# Mutational analysis of a minibinder against a DUF2383 protein

The target is a DUF2383 domain-containing protein from Cytophagales.

Target sequence: MEAKATQALVNELIETLKDGQKGYAEAMTDVEDAQLKDTFKKYAAQRASYITELEDQMFKLDLKPDEESSITGTVHRAWINLKGALTSKDNKSILSECERGEDYAKTAYQTALKAQDLPGTLKTVIEKQYQGVQEAHNNIRAMRDSAK

Starting binder: SDIEDRLAKLDKMYRAIMRDLRMMRRRIISKAEMLRLIRQNKRLVKRQLKKNKGKYAKVLRVWLKALKKRLKKVENED

Structure prediction before any mutation:
């Protein structure tokens, strides 16, 4: 896999994680339920940890930040902001928005892992993070389905 | 409802734009295909701008600006 392709892939994941971190931070302030606040805080922290891990991988691989990463993120953020403005602030609605954000992250990781010839240590890091994203997605969905 | 139909249409456009931008960012399609997809997405966004106001038009203007920025980069860097 070419260095430019690897660089673009990792930068896309970092941007996705930053969007998710912000999304959980906002959800945490929007809910009153202490359990939900703790869950959203946990997942915001998880996203921050994953960003650090990927930044470390970029440094080790001599990869550069993608200055163009804001175009994809700009399209995504505008859409999420519209959806947020139309969403009521009840727990189920907030959890539904979180689940959509998790689905977005899950798709980004799935796509990244289909790439051929990822550096072995990078692939291992991404695979582990993907497991964590899948677990978060499942938990958020379960909490949403249990919300009345 | 009209709101549900509007959101479904914009969601379909969002998914198509995101898929195309990801392919371009990863450089897995040719320059010619990148230009074709950007122009196609721009046409679709412009069409929807004529049909939408308020917060929906605001999103579409952001998308159009992003697509114009991507077009300029593809034209200038390759």
């Amino acid at each position: 896999m070419e260095a430019k392709a690897t660089q673009a892939l990792v930068n896309e994941l970092i941007e996705t994680l930053k969007d998710g971190q912000k999304g959980y931070a906002e959800a945490m302030t929007d809910v009153e339920d202490a359990q939900l606040k703790d869950t959203f805080k946990k997942y915001a922290a998880q996203r921050a940890s994953y960003i650090t891990e990927l930044e470390d991988q970029m440094f080790k691989l001599d990869l550069k930040p993608d200055e163009e990463s804001s175009i994809t993120g700009t399209v995504h953020r505008a859409w999420i902001n519209l959806k947020g403005a139309l969403t009521s602030k009840d727990n189920k609605s907030i959890l539904s928005e979180c689940e959509r954000g998790e689905d977005y992250a899950k798709t980004a990781y799935q796509t990244a892992l289909k790439a051929q010839d990822l550096p072995g240590t990078l692939k291992t890091v991404i695979e582990k993070q993907y497991q964590g994203v899948q677990e978060a997605h499942n938990n958020i969905r379960a909490m949403r389905d249990s919300a009345k | 409802s009209d709101i549900e139909d509007r959101l479904a249409k914009l969601d379909k456009m969002y998914r198509a734009i995101m898929r195309d931008l990801r392919m371009m960012r990863r450089r897995i399609i040719s320059k010619a295909e990148m230009l074709r997809l950007i122009r196609q997405n721009k046409r679709l966004v412009k069409r929807q701008l004529k049909k939408n106001k308020g917060k929906y038009a605001k999103v579409l203007r952001v998308w159009l600006k992003a697509l114009k920025k991507r077009l300029k980069k593809v034209e200038n860097e390759d």

All structures and binding outcomes here are computed predictions, not laboratory measurements.

## 1. D11L

D11L scores level with the starting design, which remains the running best. In binder helix 1, both Asp11 and Leu11 rest against target Trp79, so the added hydrophobicity brings no new partner.

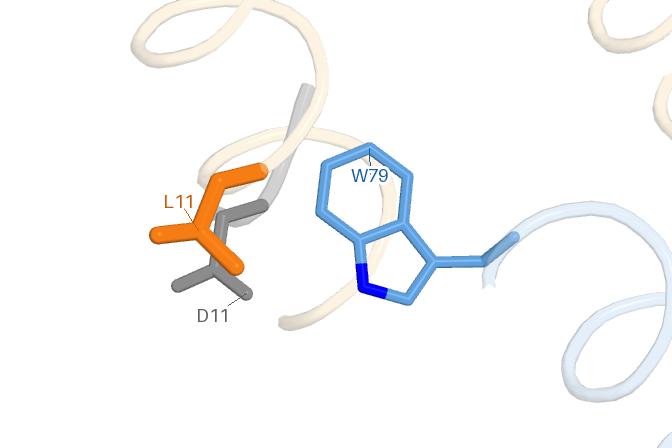
D11L beside target Trp79, with the old side chain gray, the new one orange and the target blue. Here and below, any dashes link polar atoms that lie close in one sampled model; the text follows the consensus of the predictions, so the two can differ.

## 2. R22Q

R22Q makes little difference in silico and is not kept. Arg22, in helix 1, forms a salt bridge with target Glu12 and lies against Tyr104, whereas Gln22 only grazes Glu12, Thr72 and Thr107. The contacts do not explain why this loss is tolerated.

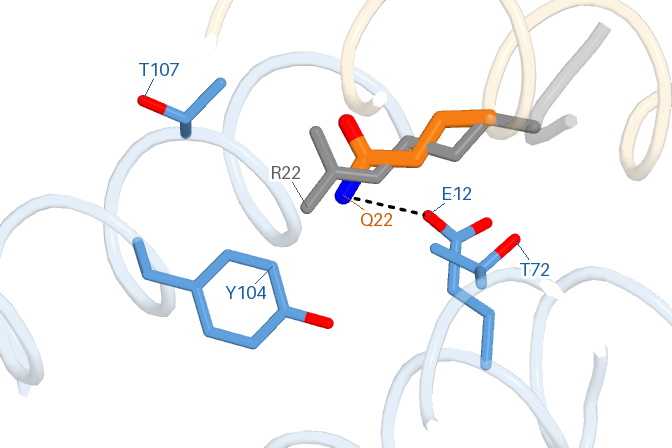
R22Q with target Glu12, Thr72, Tyr104 and Thr107.

## 3. K73R

Predicted binding is essentially unchanged by K73R, and lysine stays. In binder helix 3, Arg73 keeps the contact with target Ile71 but loses the salt bridge to Glu68, suggesting that this ion pair contributes little.

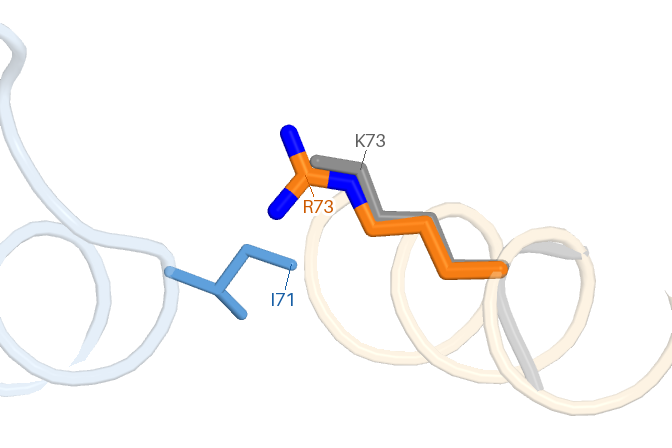
K73R near target Ile71, with the old binder overlaid on the new pose.

## 4. R26Y

R26Y comes out ahead in the prediction and becomes the running best. Arg26, in helix 1, pairs with target Glu12 and touches Thr111. Tyr26 keeps both partners, now hydrogen-bonding to Glu12, and also reaches Leu9 and Ala112. Its ring probably covers this partly nonpolar patch better than a flexible, charged chain does. Nearby, binder Arg25 gains a hydrogen bond to the backbone of target Ala8.

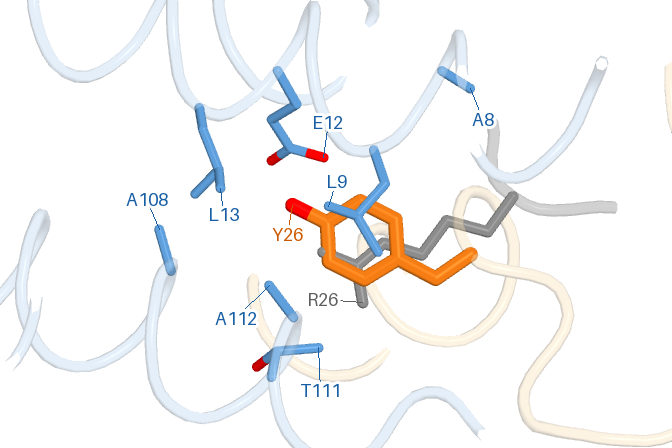
R26Y among target Ala8, Leu9, Glu12, Leu13, Ala108, Thr111 and Ala112.

## 5. Y14N+R70Q

Y14N+R70Q outperforms the running best in silico, and both mutations are carried forward. In helix 1, Tyr14 lies against target Val75, His76 and Trp79 and hydrogen-bonds to His76. The smaller Asn14 stays on Trp79 and bonds instead to the Val75 backbone and Arg100. Binder Asp11 also gains a hydrogen bond to target Trp79 and a salt bridge to Lys83. In helix 3, Gln70 touches target Ile71 as Arg70 does. The new polar network is a plausible cause, but neither mutation is tested alone.

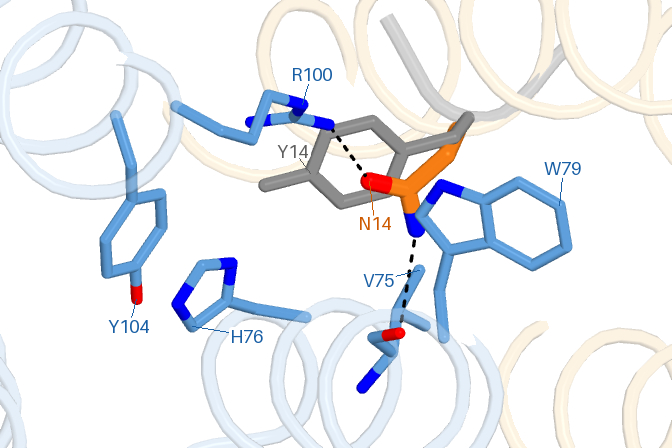
Y14N with target Val75, His76, Trp79, Arg100 and Tyr104.

## 6. R22H

The R22H mutant is predicted to bind worse and is dropped. In the running best, Arg22 now spans target Thr72, Tyr104, Ala108 and Thr111 while pairing with Glu12. His22 touches only Thr72 and Thr107, and binder Arg25 loses its salt bridge to target Asp66. Glutamine was tolerated when Arg22 had fewer partners, so the position may have grown more important since.

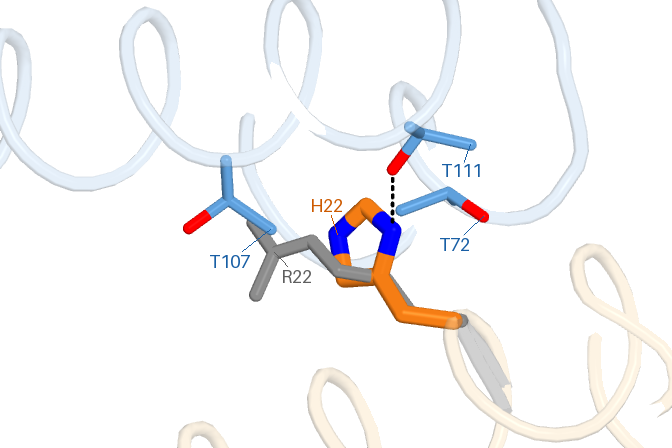
R22H near target Thr72, Thr107 and Thr111, with the old binder overlaid on the new pose.

## 7. W63Y

W63Y scores far below the running best. Trp63, in helix 3, contacts target Val75 and Trp79 and hydrogen-bonds to the Val75 backbone. Tyr63 retains only the packing against Val75, and binder Asn14 loses its bonds to target Val75 and Arg100. The indole's size and NH donor appear to support the surrounding network, and tryptophan stays.

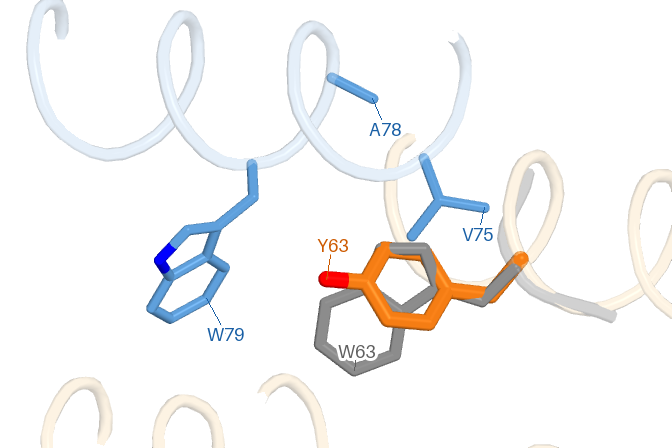
W63Y with target Val75, Ala78 and Trp79.

## 8. R22E

R22E is predicted to destabilize the complex and is discarded. The salt bridge with target Glu12 gives way to a probably repulsive pairing of acids, and Glu22 packs only against Thr72. Binder Tyr26 also slips off target Glu12.

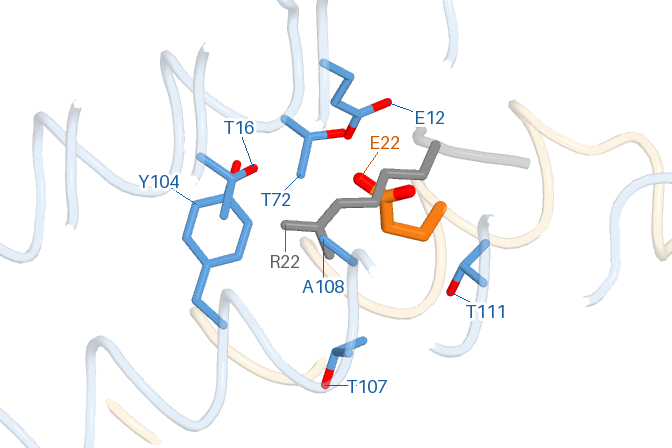
R22E among target Glu12, Thr16, Thr72, Tyr104, Thr107, Ala108 and Thr111.

## 9. M23L+Q70D

M23L+Q70D comes out far behind in the prediction, and neither mutation is kept. In helix 1, Met23 and Leu23 both merely brush target Thr111. Asp70 largely loses the contact Gln70 makes with target Ile71, perhaps because a short, charged side chain suits that nonpolar surface poorly. These small changes do not fully explain the drop, and the mutations' effects cannot be separated.

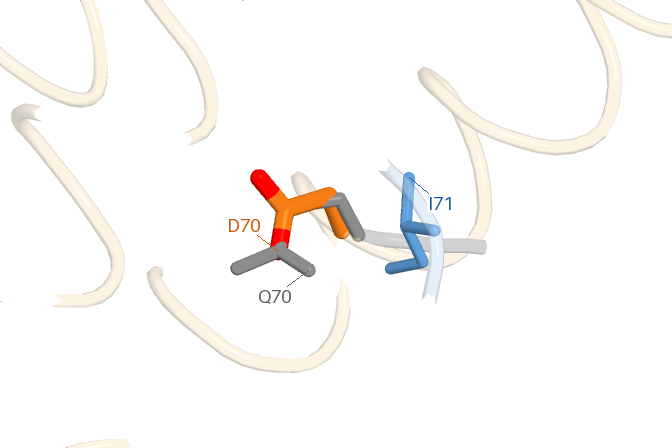
Q70D beside target Ile71.

## 10. R22S

R22S underperforms in silico, so arginine remains. Ser22 hydrogen-bonds to target Glu12 and touches Thr111, but no longer reaches Thr72, Tyr104 or Ala108. In this background, a hydrogen bond apparently cannot replace arginine's charge and length.

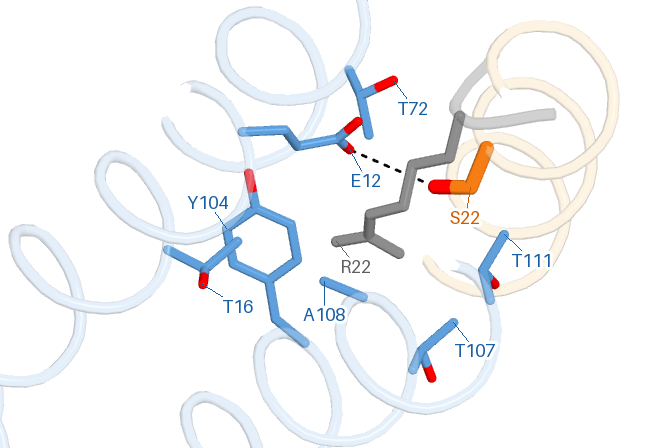
R22S among target Glu12, Thr16, Thr72, Tyr104, Thr107, Ala108 and Thr111.

## 11. L7F+R25K

The L7F+R25K mutant is predicted to bind much worse and is set aside. In helix 1, Phe7 keeps the contact Leu7 has with target Trp79 and adds Lys83. Lys25 still pairs with target Glu12 but not Asp66, whereas the broader guanidinium of Arg25 bridges both. Binder Asp11, Asn14 and Arg15 all lose interactions with target Arg100. Either mutation could be responsible.

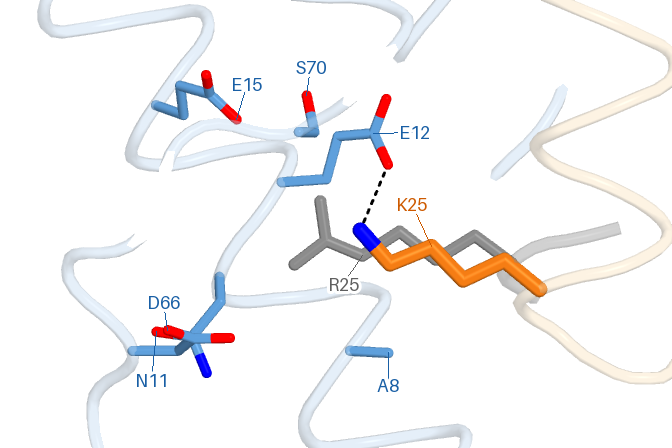
R25K with target Ala8, Asn11, Glu12, Glu15, Asp66 and Ser70.

## 12. I28M

I28M scores about the same as the running best and is not adopted. Ile28, in a binder loop, rests on target Thr111, Lys114 and Ala115, while Met28 only skims Thr111 and Lys114. This packing seems to matter little.

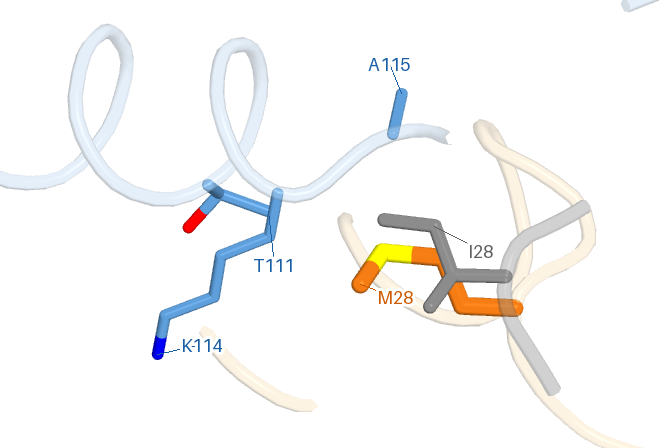
I28M with target Thr111, Lys114 and Ala115.

## 13. N14E+R22T

N14E+R22T comes out behind in the prediction and is not carried forward. Glu14 forms a salt bridge with target Arg100 and a hydrogen bond to His76, but gives up the bond to the Val75 backbone. Thr22 keeps only target Thr111 among arginine's partners. The result resembles those of the recent mutants at position 22, so the effect of Glu14 itself is uncertain.

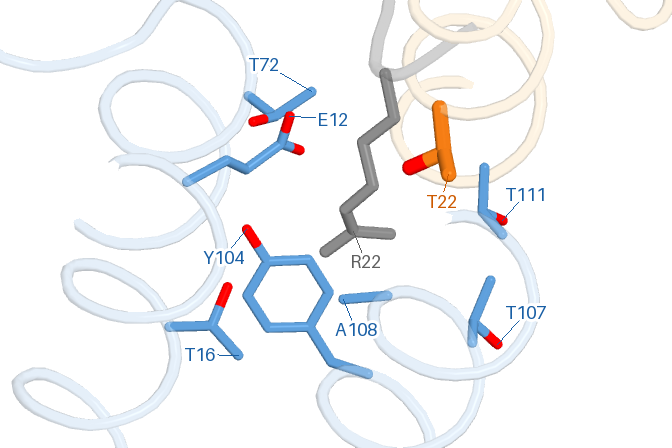
R22T among target Glu12, Thr16, Thr72, Tyr104, Thr107, Ala108 and Thr111.

## 14. L21G

L21G is predicted to destabilize the complex, and leucine is retained. Leu21, in helix 1, covers target Ile71 and Thr72, which Gly21 hardly reaches. Glycine probably leaves a gap and may also loosen the helix.

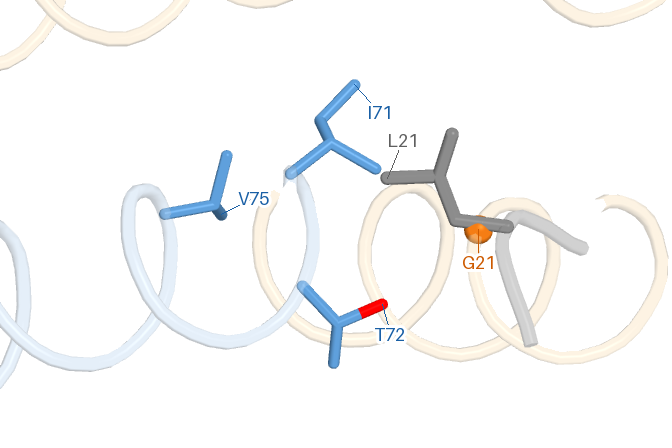
L21G with target Ile71, Thr72 and Val75.

## 15. I17T

I17T underperforms by a wide margin in silico and is dropped. Ile17, in helix 1, sits against target Val75, whereas the smaller, more polar Thr17 has no stable target contact. Binder Asn14 also loses its bond to the Val75 backbone, suggesting that the hydrophobic contact helps hold that bond in place.

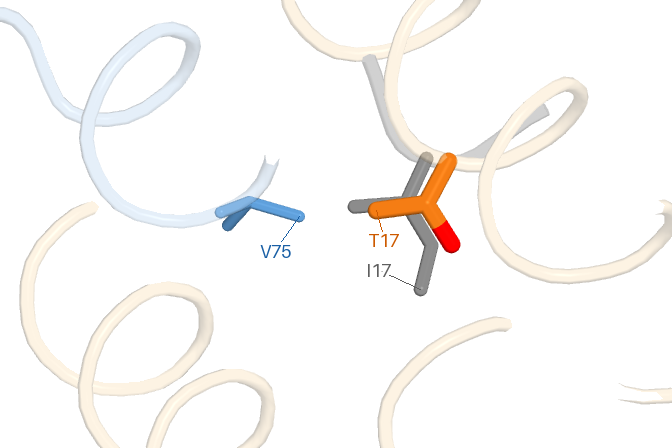
I17T beside target Val75.

## 16. N14P+R15N

N14P+R15N scores far below the running best and is discarded. Pro14 still touches target Trp79 but cannot make asparagine's hydrogen bonds to Val75 and Arg100, and it may distort helix 1. Arg15 forms a salt bridge with target Asp103 and lies against Arg100 despite their like charges, while Asn15 has no persistent partner. Both losses could contribute.

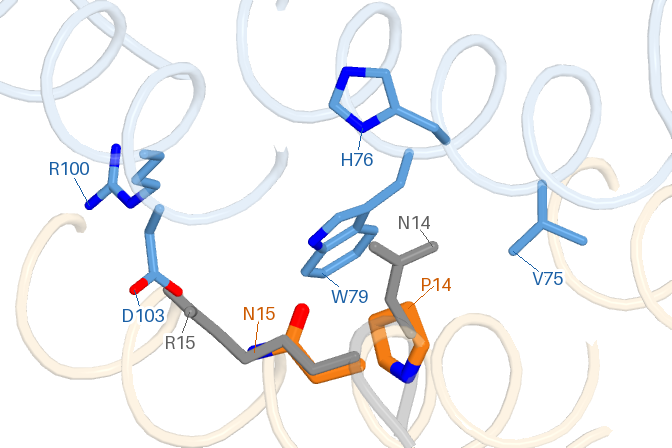
N14P+R15N with target Val75, His76, Trp79, Arg100 and Asp103.

## 17. M18I

The M18I mutant is predicted to bind far better and becomes the running best. Met18, in helix 1, contacts target Thr72, Val75, His76 and Tyr104. Ile18 keeps all but Val75, and binder Arg22 moves off target Thr72. The contacts alone do not explain the gain, although the more rigid, branched side chain may fit this site more snugly.

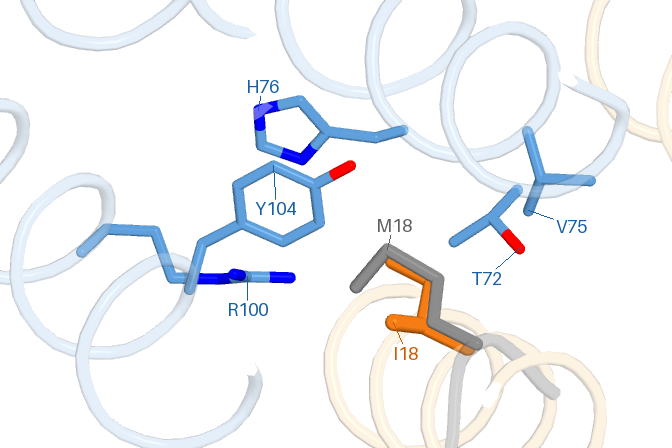
M18I with target Thr72, Val75, His76, Arg100 and Tyr104.

## What the predictions favor

The best design overall is Y14N+M18I+R26Y+Q70 in place of Arg70 (R70Q). It is predicted to bind far better than the starting binder, with a confidently modelled interface.

Final binder: SDIEDRLAKLDKMNRAIIRDLRMMRYRIISKAEMLRLIRQNKRLVKRQLKKNKGKYAKVLRVWLKALKKQLKKVENED

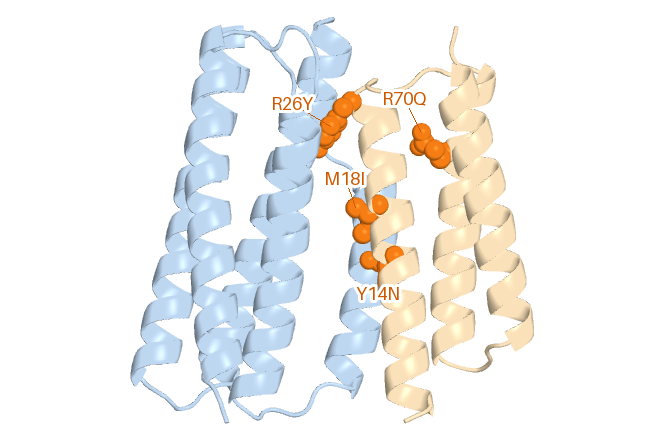
The final complex, with the target pale blue, the binder pale orange and the mutated side chains as orange spheres.

The predictions favor hydrophobic side chains along the target surface from Ile71 to Trp79: binder Ile17 on Val75, Ile18 against Thr72, His76 and Tyr104, and Leu21 on Ile71 and Thr72. Binder Trp63 adds both packing and a hydrogen bond to the target's Val75 backbone. Binder Asn14 bonds to that same backbone and to target Arg100, though its benefit is seen only together with Gln70.

Around target Glu12, the predictions favor a long, positive side chain at binder position 22 and tyrosine at 26, whose ring reaches target Leu9 and Ala112. Binder Arg15 and Arg25 pair with target Asp103 and Asp66, respectively, but neither is tested alone. The mutations tried at binder positions 11, 28 and 73 change little.

The changes to avoid are smaller side chains at binder positions 17, 21 and 63, and short or acidic ones at 22. Phe7, Pro14, Asn15, Leu23, Lys25 and Asp70 in the binder also warrant caution, although each appears only in a double mutant.